# A nanobody against a DjlA N-terminal domain: mutations at the interface

The target was a co-chaperone DjlA N-terminal domain-containing protein from Rhodobacterales, possibly a single domain of it. Its site posed a problem of mixed chemistry: methionine, phenylalanine and leucine side chains lay among acidic residues, spread over helices and loops. A binder had to cover the hydrophobic surface without stranding carboxylates away from water or a polar partner.

Target sequence: MIDALRSLFRPDAAPRSEVSADVAVAALLVDAARADDQYKPEERRAVVALLEHMFGLEHPEAELLCEKGEAAQAAAADIVRFTRVVKFAMEEDERIRLMEALWEIVLIDRDRDPEEDALLRRLAPLLAVSDHDSALGRQRVLARLAAG

Starting nanobody (VHH, 125 residues): QVQLVESGGGSVQAGGSLRLSCAASGKIDLRRLVGWFRQAPGKEREGVAALSSIASRIYYADSVKGRFTVSLDNAKNTVYLQMNSLKPEDTALYYCAAARSIFGKYPDPEAYLYWGQGTQVTVSA

Here is the predicted structure of the unmutated complex.
Amino acid sequence: MIDALRSLFRPDAAPRSEVSADVAVAALLVDAARADDQYKPEERRAVVALLEHMFGLEHPEAELLCEKGEAAQAAAADIVRFTRVVKFAMEEDERIRLMEALWEIVLIDRDRDPEEDALLRRLAPLLAVSDHDSALGRQRVLARLAAG
Amino acid sequence: QVQLVESGGGSVQAGGSLRLSCAASGKIDLRRLVGWFRQAPGKEREGVAALSSIASRIYYADSVKGRFTVSLDNAKNTVYLQMNSLKPEDTALYYCAAARSIFGKYPDPEAYLYWGQGTQVTVSA
Repeated sequence: MIDALRSLFRPDAAPRSEVSADVAVAALLVDAARADDQYKPEERRAVVALLEHMFGLEHPEAELLCEKGEAAQAAAADIVRFTRVVKFAMEEDERIRLMEALWEIVLIDRDRDPEEDALLRRLAPLLAVSDHDSALGRQRVLARLAAG
Repeated sequence: QVQLVESGGGSVQAGGSLRLSCAASGKIDLRRLVGWFRQAPGKEREGVAALSSIASRIYYADSVKGRFTVSLDNAKNTVYLQMNSLKPEDTALYYCAAARSIFGKYPDPEAYLYWGQGTQVTVSA
């Protein structure tokens, strides 16, 4: 009761049902990994590794955050719940970093499904990331994969 | 200039408590990432506690878990460190630090851009 009233009087407070920014990031990465109807172990390992790097987490902590992201993604009616959190909570350079991470997940198997590209094209404006910055992020991922 | 100003340091007997405060100038948003570090004479600076309310993440060093609590008063742009059950090994100069990114390793000083001048905590046996 008292916490709900305080939320009403704090204009910068997130809606009661919103996930935290760390869970929103994890859920979006999981959503990208699930875009081709399969959630491959390789893609899941990439999600965990990205969470380790982005948040400076030890492996068990990143594994737990990934599990929270999986649960949140599975429970959500659509991704707008997560993209709203990211737009509200993150600066432009952080959103571009996330967009690049999303491309890394999609490009991991090298055999791109057109529906994965369509997902990421829809996601970029929802994250307030320009088509140009999204395309540059994709190119950085492809360059990294080619080098090695 | 951007400033972080610590206060609340002092001398206390072992088992006692202190509450440190760190007030930020209006250009620093402590909701993103704020942390407390300490440096004892002859030792490396170490991360003690950190908080991102935006990312809903909290860090505590193993040596202080259960004894120290970090919290943020967003309205006052002030972070606190409540230090209970103090031990002589907690004696150090305590620094407040802040970053603009919610990403990075929270106990790593390299993650932080802004630093205060420090406040001394001395715990007598």

All structures and outcomes were computed, with each effect judged by comparing predicted interfaces, and none was measured. Numbering runs sequentially along each chain and follows no antibody scheme.

In the starting model, the binder's CDR1 reached the target's Ala89, Glu91 and Glu94 through Arg32. CDR2 lay against the target's Phe55, Leu57 and Ala89, and CDR3 met its Met54, Phe55, Met90 and Glu94. Each design added one binder mutation to the best design so far.

## Ser101Pro

As a result of Ser101Pro, predicted affinity fell. The binder's Ser101, in CDR3, had hydrogen-bonded to the target's Glu94, and the proline variant could not be placed reliably. Proline has no hydrogen-bond donor and restricts the backbone, so it may have distorted this stretch of the loop.

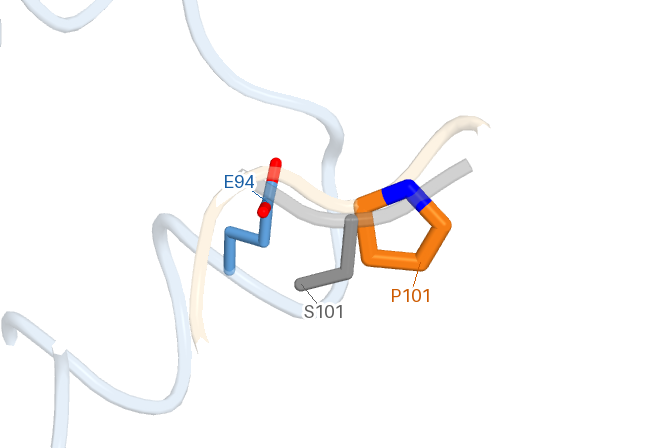
Ser101Pro beside the target's Glu94, with the old side chain in gray, the new one in orange and target residues in blue. In every panel, a dashed line is a polar contact in that particular model; the text counts only contacts that most of the models share.

## Ile102Ser

Versus the best design so far, still the starting nanobody, Ile102Ser was predicted to bind far worse. Ile102 in CDR3 had made a backbone hydrogen bond to the target's Glu94, and the variant's binding mode was uncertain. Serine could offer the same backbone bond, which suggested that isoleucine's hydrophobic bulk or shape mattered.

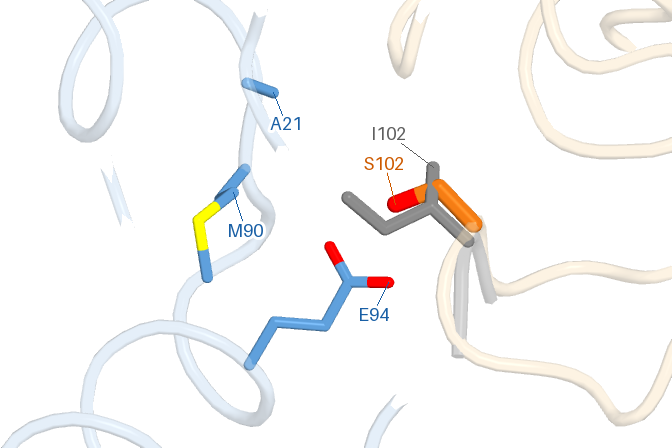
Ile102Ser, laid onto the earlier design's pose, with the target's Ala21, Met90 and Glu94.

## Ala55Gly

The takeaway for Ala55Gly was that modelled binding deteriorated. The binder's Ala55, in CDR2, had only grazed the target's Ser20, Ala21 and Asp22, yet with glycine no dependable complex emerged. Such light contact hardly explained the loss, though glycine may have loosened the loop.

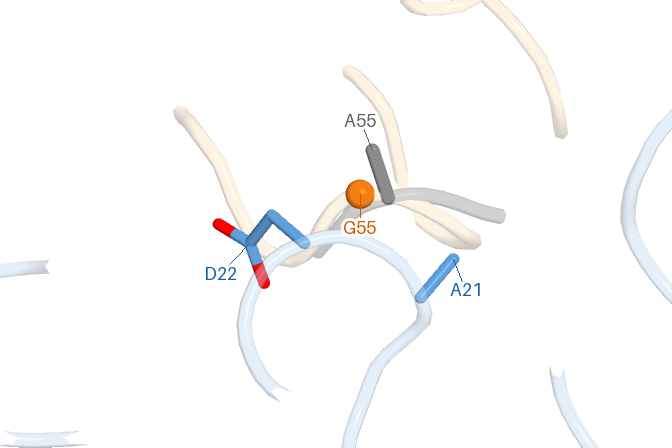
Ala55Gly with the target's Ala21 and Asp22.

## Arg31Gly

Predicted binding after Arg31Gly remained comparable. Neither arginine nor glycine at this CDR1 position touched the target consistently, so the long, charged side chain seemed to contribute little at this stage. The mutation was not kept.

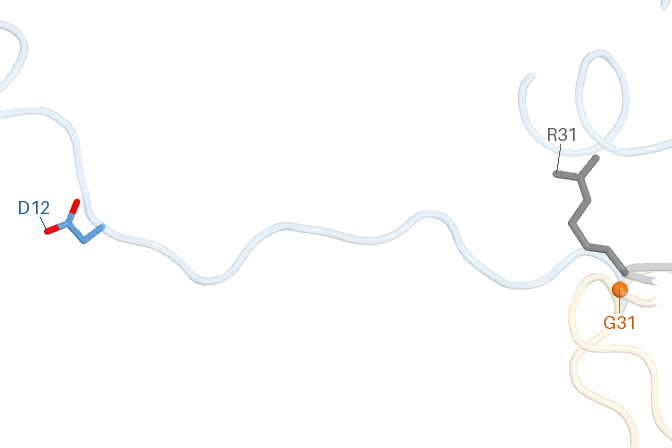
Arg31Gly with the target's Asp12.

## Gly104Leu

Gly104Leu cost the binder predicted affinity. Gly104 in CDR3 had formed a backbone-to-backbone hydrogen bond with the target's Met54, and the leucine variant's placement was doubtful. Such a bond brings the main chains close, and leucine probably crowded that approach or disfavored a turn open to glycine.

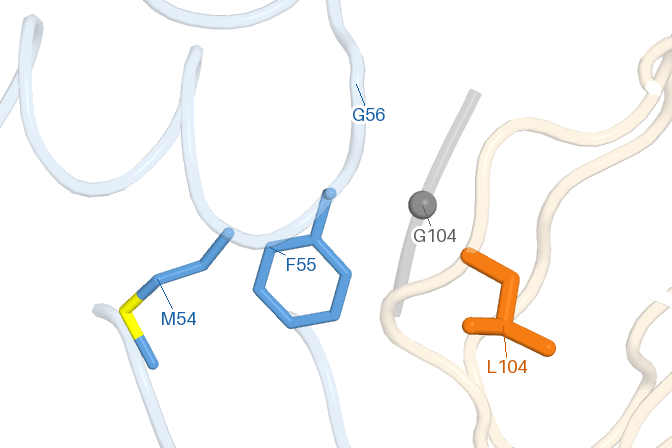
Gly104Leu with the target's Met54, Phe55 and Gly56.

## Ile54Ala

Against the best design so far, Ile54Ala was expected to bind worse. The binder's Ile54, in CDR2, had rested against the target's Ala89, whereas the alanine variant gave no trustworthy arrangement. A lone methyl group was probably too short to cover this nonpolar spot.

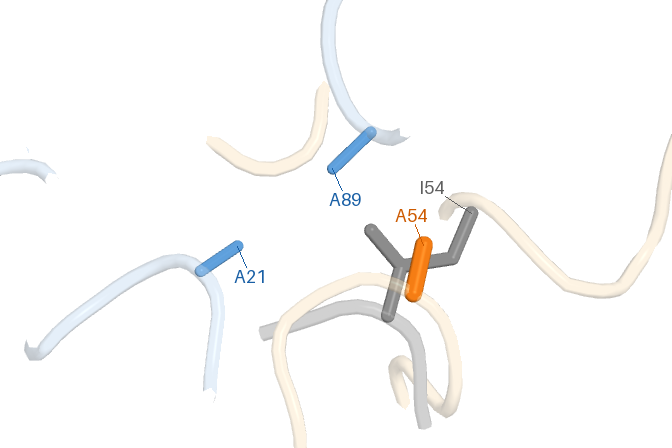
Ile54Ala with the target's Ala21 and Ala89.

## Arg57Met

For Arg57Met, the computed verdict was weaker binding. The binder's Arg57, in CDR2, had lain along the target's Phe55 and Leu57, and the variant could not be positioned with confidence. Methionine preserves a long nonpolar chain, so the missing charged tip may have mattered on this acidic surface.

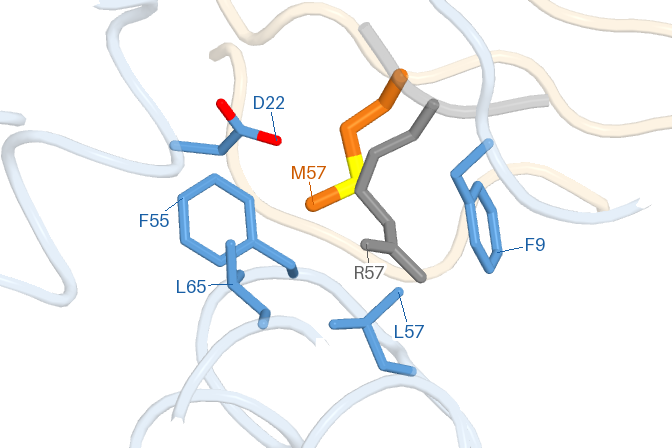
Arg57Met with the target's Phe9, Asp22, Phe55, Leu57 and Leu65.

## Pro107Leu

Modelled binding after Pro107Leu improved, and this became the best design so far. Neither proline nor leucine at this CDR3 position made lasting contact with the target. Elsewhere, however, the binder's Tyr59 came to lie against the target's Glu61, and its Ile102 against the target's Phe55. The benefit appeared indirect, perhaps because removing proline's constraint let the loop settle differently.

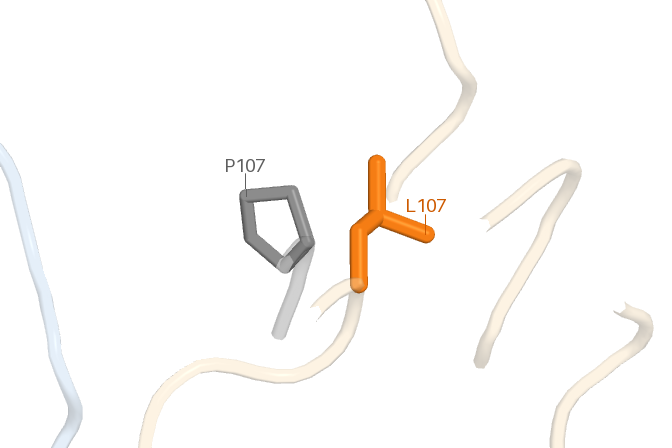
Pro107Leu, with no target residue close enough to be drawn.

## Arg100His

With Arg100His, made on top of Pro107Leu, much predicted affinity was lost. Arg100 in CDR3 had formed a salt bridge with the target's Glu91, and the histidine variant had no well-defined binding mode. Histidine is shorter, mostly uncharged and carries a rigid ring, and this design alone could not separate those differences.

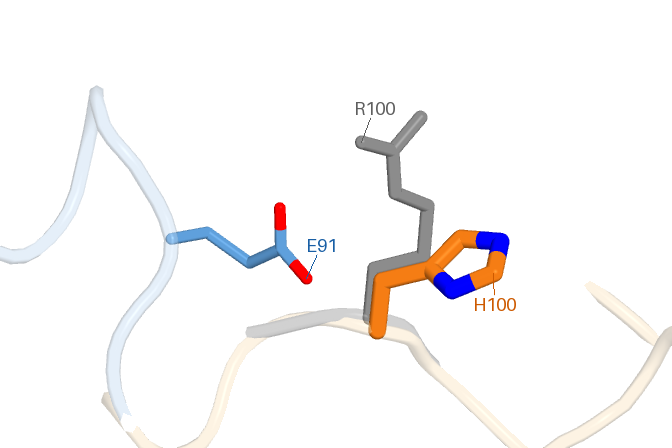
Arg100His with the target's Glu91.

## Ile58Leu

Compared with the best design so far, Ile58Leu was predicted to bind about equally well. Neither isomer at this CDR2 position held a persistent contact with the target, so moving the branch point presumably changed little at the interface. Isoleucine was retained.

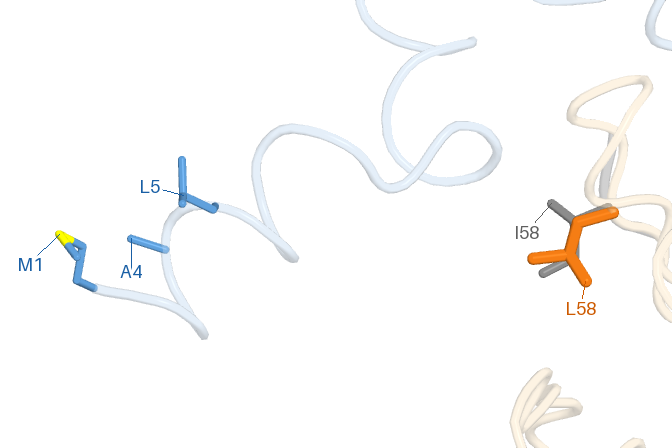
Ile58Leu with the target's Met1, Ala4 and Leu5.

## Phe103Leu

The upshot of Phe103Leu was that predicted binding deteriorated sharply. Phe103 in CDR3 had nestled among the target's Met54, Phe55, Met90, Glu94 and Arg97, and with leucine the complex became uncertain. Hydrophobicity alone was apparently insufficient. A broad aromatic ring suits methionine and phenylalanine neighbors, and the smaller leucine probably left space unfilled.

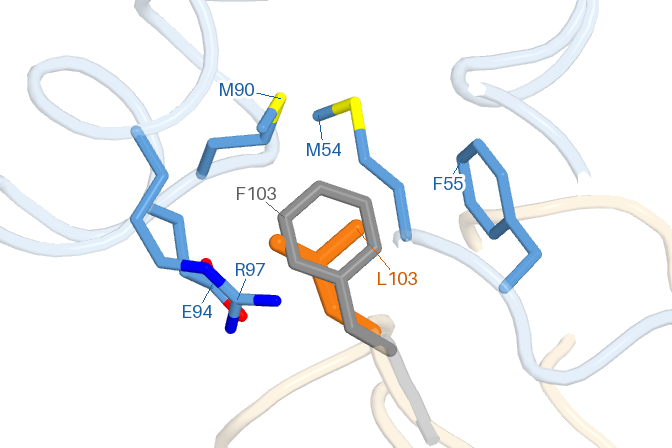
Phe103Leu with the target's Met54, Phe55, Met90, Glu94 and Arg97.

## Ile54Leu

Computed binding after Ile54Leu improved greatly, and the mutation joined Pro107Leu in the best design so far. In the Pro107Leu background, the binder's Ile54 had made a backbone-to-backbone hydrogen bond with the target's Ala21. Leucine kept that bond and added contact with the target's Phe88 and Ala89, while the binder's Arg31 also came to rest on Phe88. Leucine branches farther from the backbone, which probably put its bulk within reach of this patch, consistent with the earlier loss on shortening to alanine.

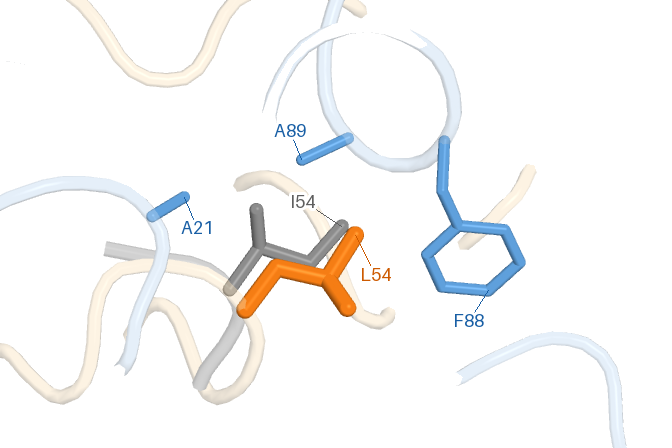
Ile54Leu with the target's Ala21, Phe88 and Ala89.

## Arg100Glu

As a result of Arg100Glu, predicted affinity was neither clearly gained nor lost, and arginine stayed. The binder's Arg100 had lain against the target's Glu91 and formed a salt bridge with it, whereas glutamate only brushed the target's Glu91 and Glu94. Since even charge reversal was tolerated, the bridge seemed dispensable, and lost charge was unlikely to be the whole explanation for histidine's result.

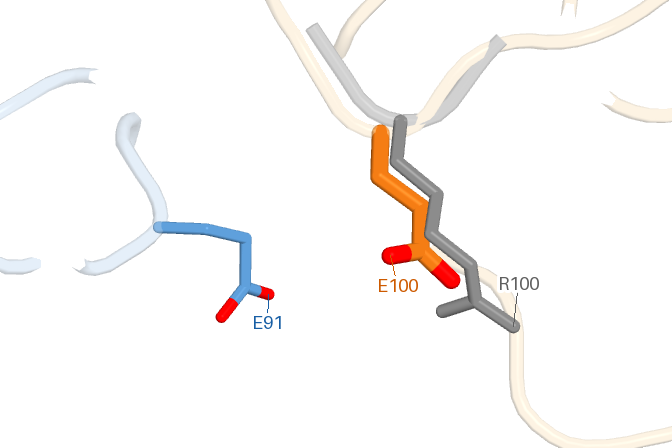
Arg100Glu with the target's Glu91.

## Ile102Met

Versus the best design so far, Ile102Met was predicted to bind far worse. Like isoleucine, methionine at this CDR3 position touched the target's Phe55 and Met90 and made the backbone hydrogen bond to Glu94, and it also reached the target's Ala21. The contacts therefore did not explain the loss. Together with the serine result, it suggested a need for isoleucine's compact, branched shape.

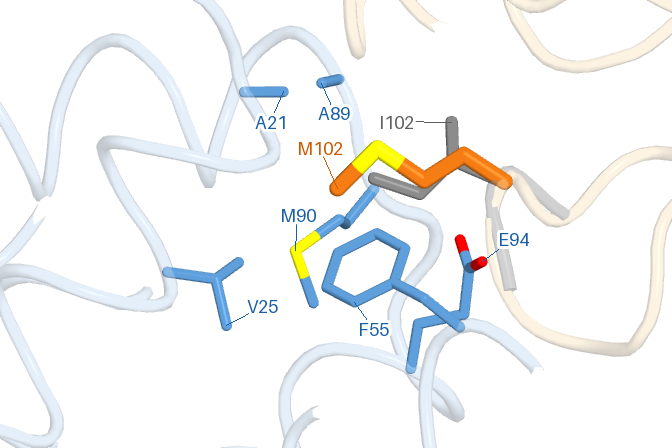
Ile102Met with the target's Ala21, Val25, Phe55, Ala89, Met90 and Glu94.

## Arg100Phe

The takeaway for Arg100Phe was a steep decline in modelled binding. The binder's arginine had met the target's Glu91 through packing and a salt bridge, while the phenylalanine variant could not be located dependably on the target. With histidine also far worse and glutamate tolerated, the position seemed to accept flexible polar chains and reject rings.

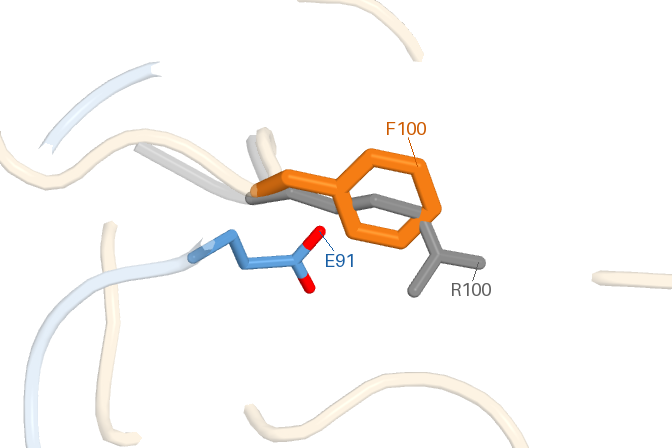
Arg100Phe, laid onto the earlier design's pose, with the target's Glu91.

## Ser101Asn

Predicted binding after Ser101Asn improved, and the mutation was carried forward with Pro107Leu and Ile54Leu. Serine had both touched and hydrogen-bonded to the target's Glu94, and asparagine kept only the packing. The binder's Phe103 gained a backbone hydrogen bond to Glu94 and contact with the target's Arg97, while its Arg100 lost the salt bridge to Glu91. A small shift in CDR3 may have seated Phe103 better. The serine's hydrogen bond thus looked expendable, pointing to backbone restriction as proline's likelier drawback.

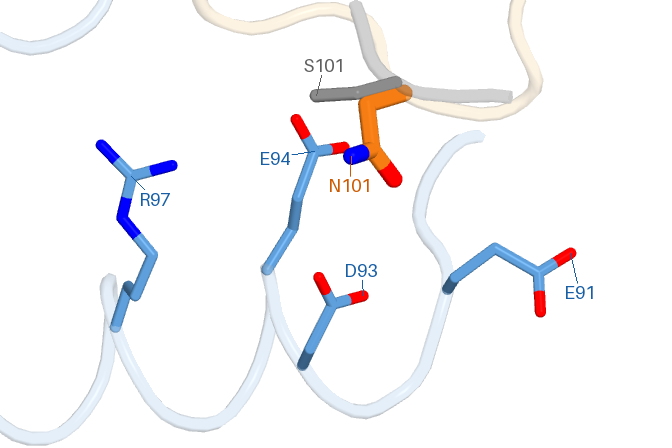
Ser101Asn with the target's Glu91, Asp93, Glu94 and Arg97.

## Arg32Asn

Arg32Asn brought a large loss of predicted affinity. Arg32 in CDR1 had hydrogen-bonded to the backbone of the target's Phe88 and Ala89, lain against Glu91 and formed a salt bridge with it. Asparagine kept only the bond to Ala89, and the binder's Tyr59 also lost its hydrogen bond and packing with the target's Glu61. The short, neutral amide probably could not replace a guanidinium group that engaged backbone and carboxylate together.

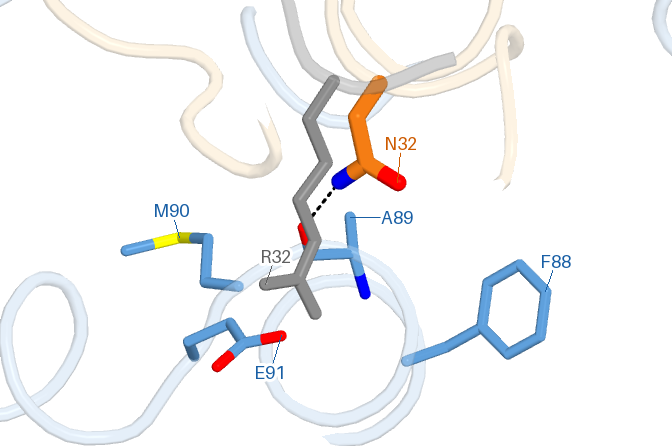
Arg32Asn with the target's Phe88, Ala89, Met90 and Glu91.

## The design with Ile54Leu, Ser101Asn and Pro107Leu

The best design overall carried these three mutations. It was predicted to bind far better than the starting nanobody, and its interface was modelled with confidence.

Final sequence: QVQLVESGGGSVQAGGSLRLSCAASGKIDLRRLVGWFRQAPGKEREGVAALSSLASRIYYADSVKGRFTVSLDNAKNTVYLQMNSLKPEDTALYYCAAARNIFGKYLDPEAYLYWGQGTQVTVSA

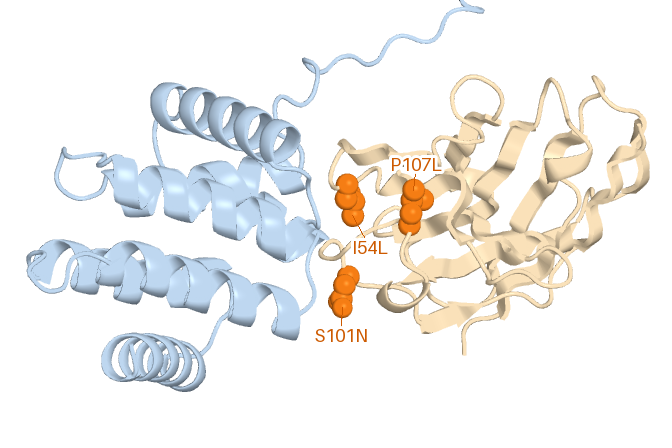
The whole final complex, with the target in pale blue, the binder in pale orange and the side chains that differ from the start as orange spheres.

## What the predictions favored

At the hydrophobic center, the predictions favored an aromatic ring at binder position 103, among the target's Met54, Phe55 and Met90, and isoleucine at 102, against Phe55 and Met90. The backbones of both binder residues bonded to the target's Glu94. Glycine suited binder position 104, against the backbone of the target's Met54, and leucine suited position 54, over the target's Phe88 and Ala89.

Around that center, they favored long, charged side chains at binder positions 32 and 57. Arg32 engaged the target's Glu91 and nearby backbone, while Arg57 ended up in salt bridges with the target's Asp22 and Glu61. The binder's Tyr59 also bonded to Glu61, though it was never varied. Asparagine was preferred at binder position 101, a flexible polar chain of either charge was accepted at 100, and leucine at 107 appeared to help indirectly.

The binder changes to avoid, by these predictions, were rings at 100, proline at 101, serine or methionine at 102, leucine at 103 or 104, alanine at 54, glycine at 55, asparagine at 32 and methionine at 57. Even among similar hydrophobic residues, side-chain shape appeared to decide the fit.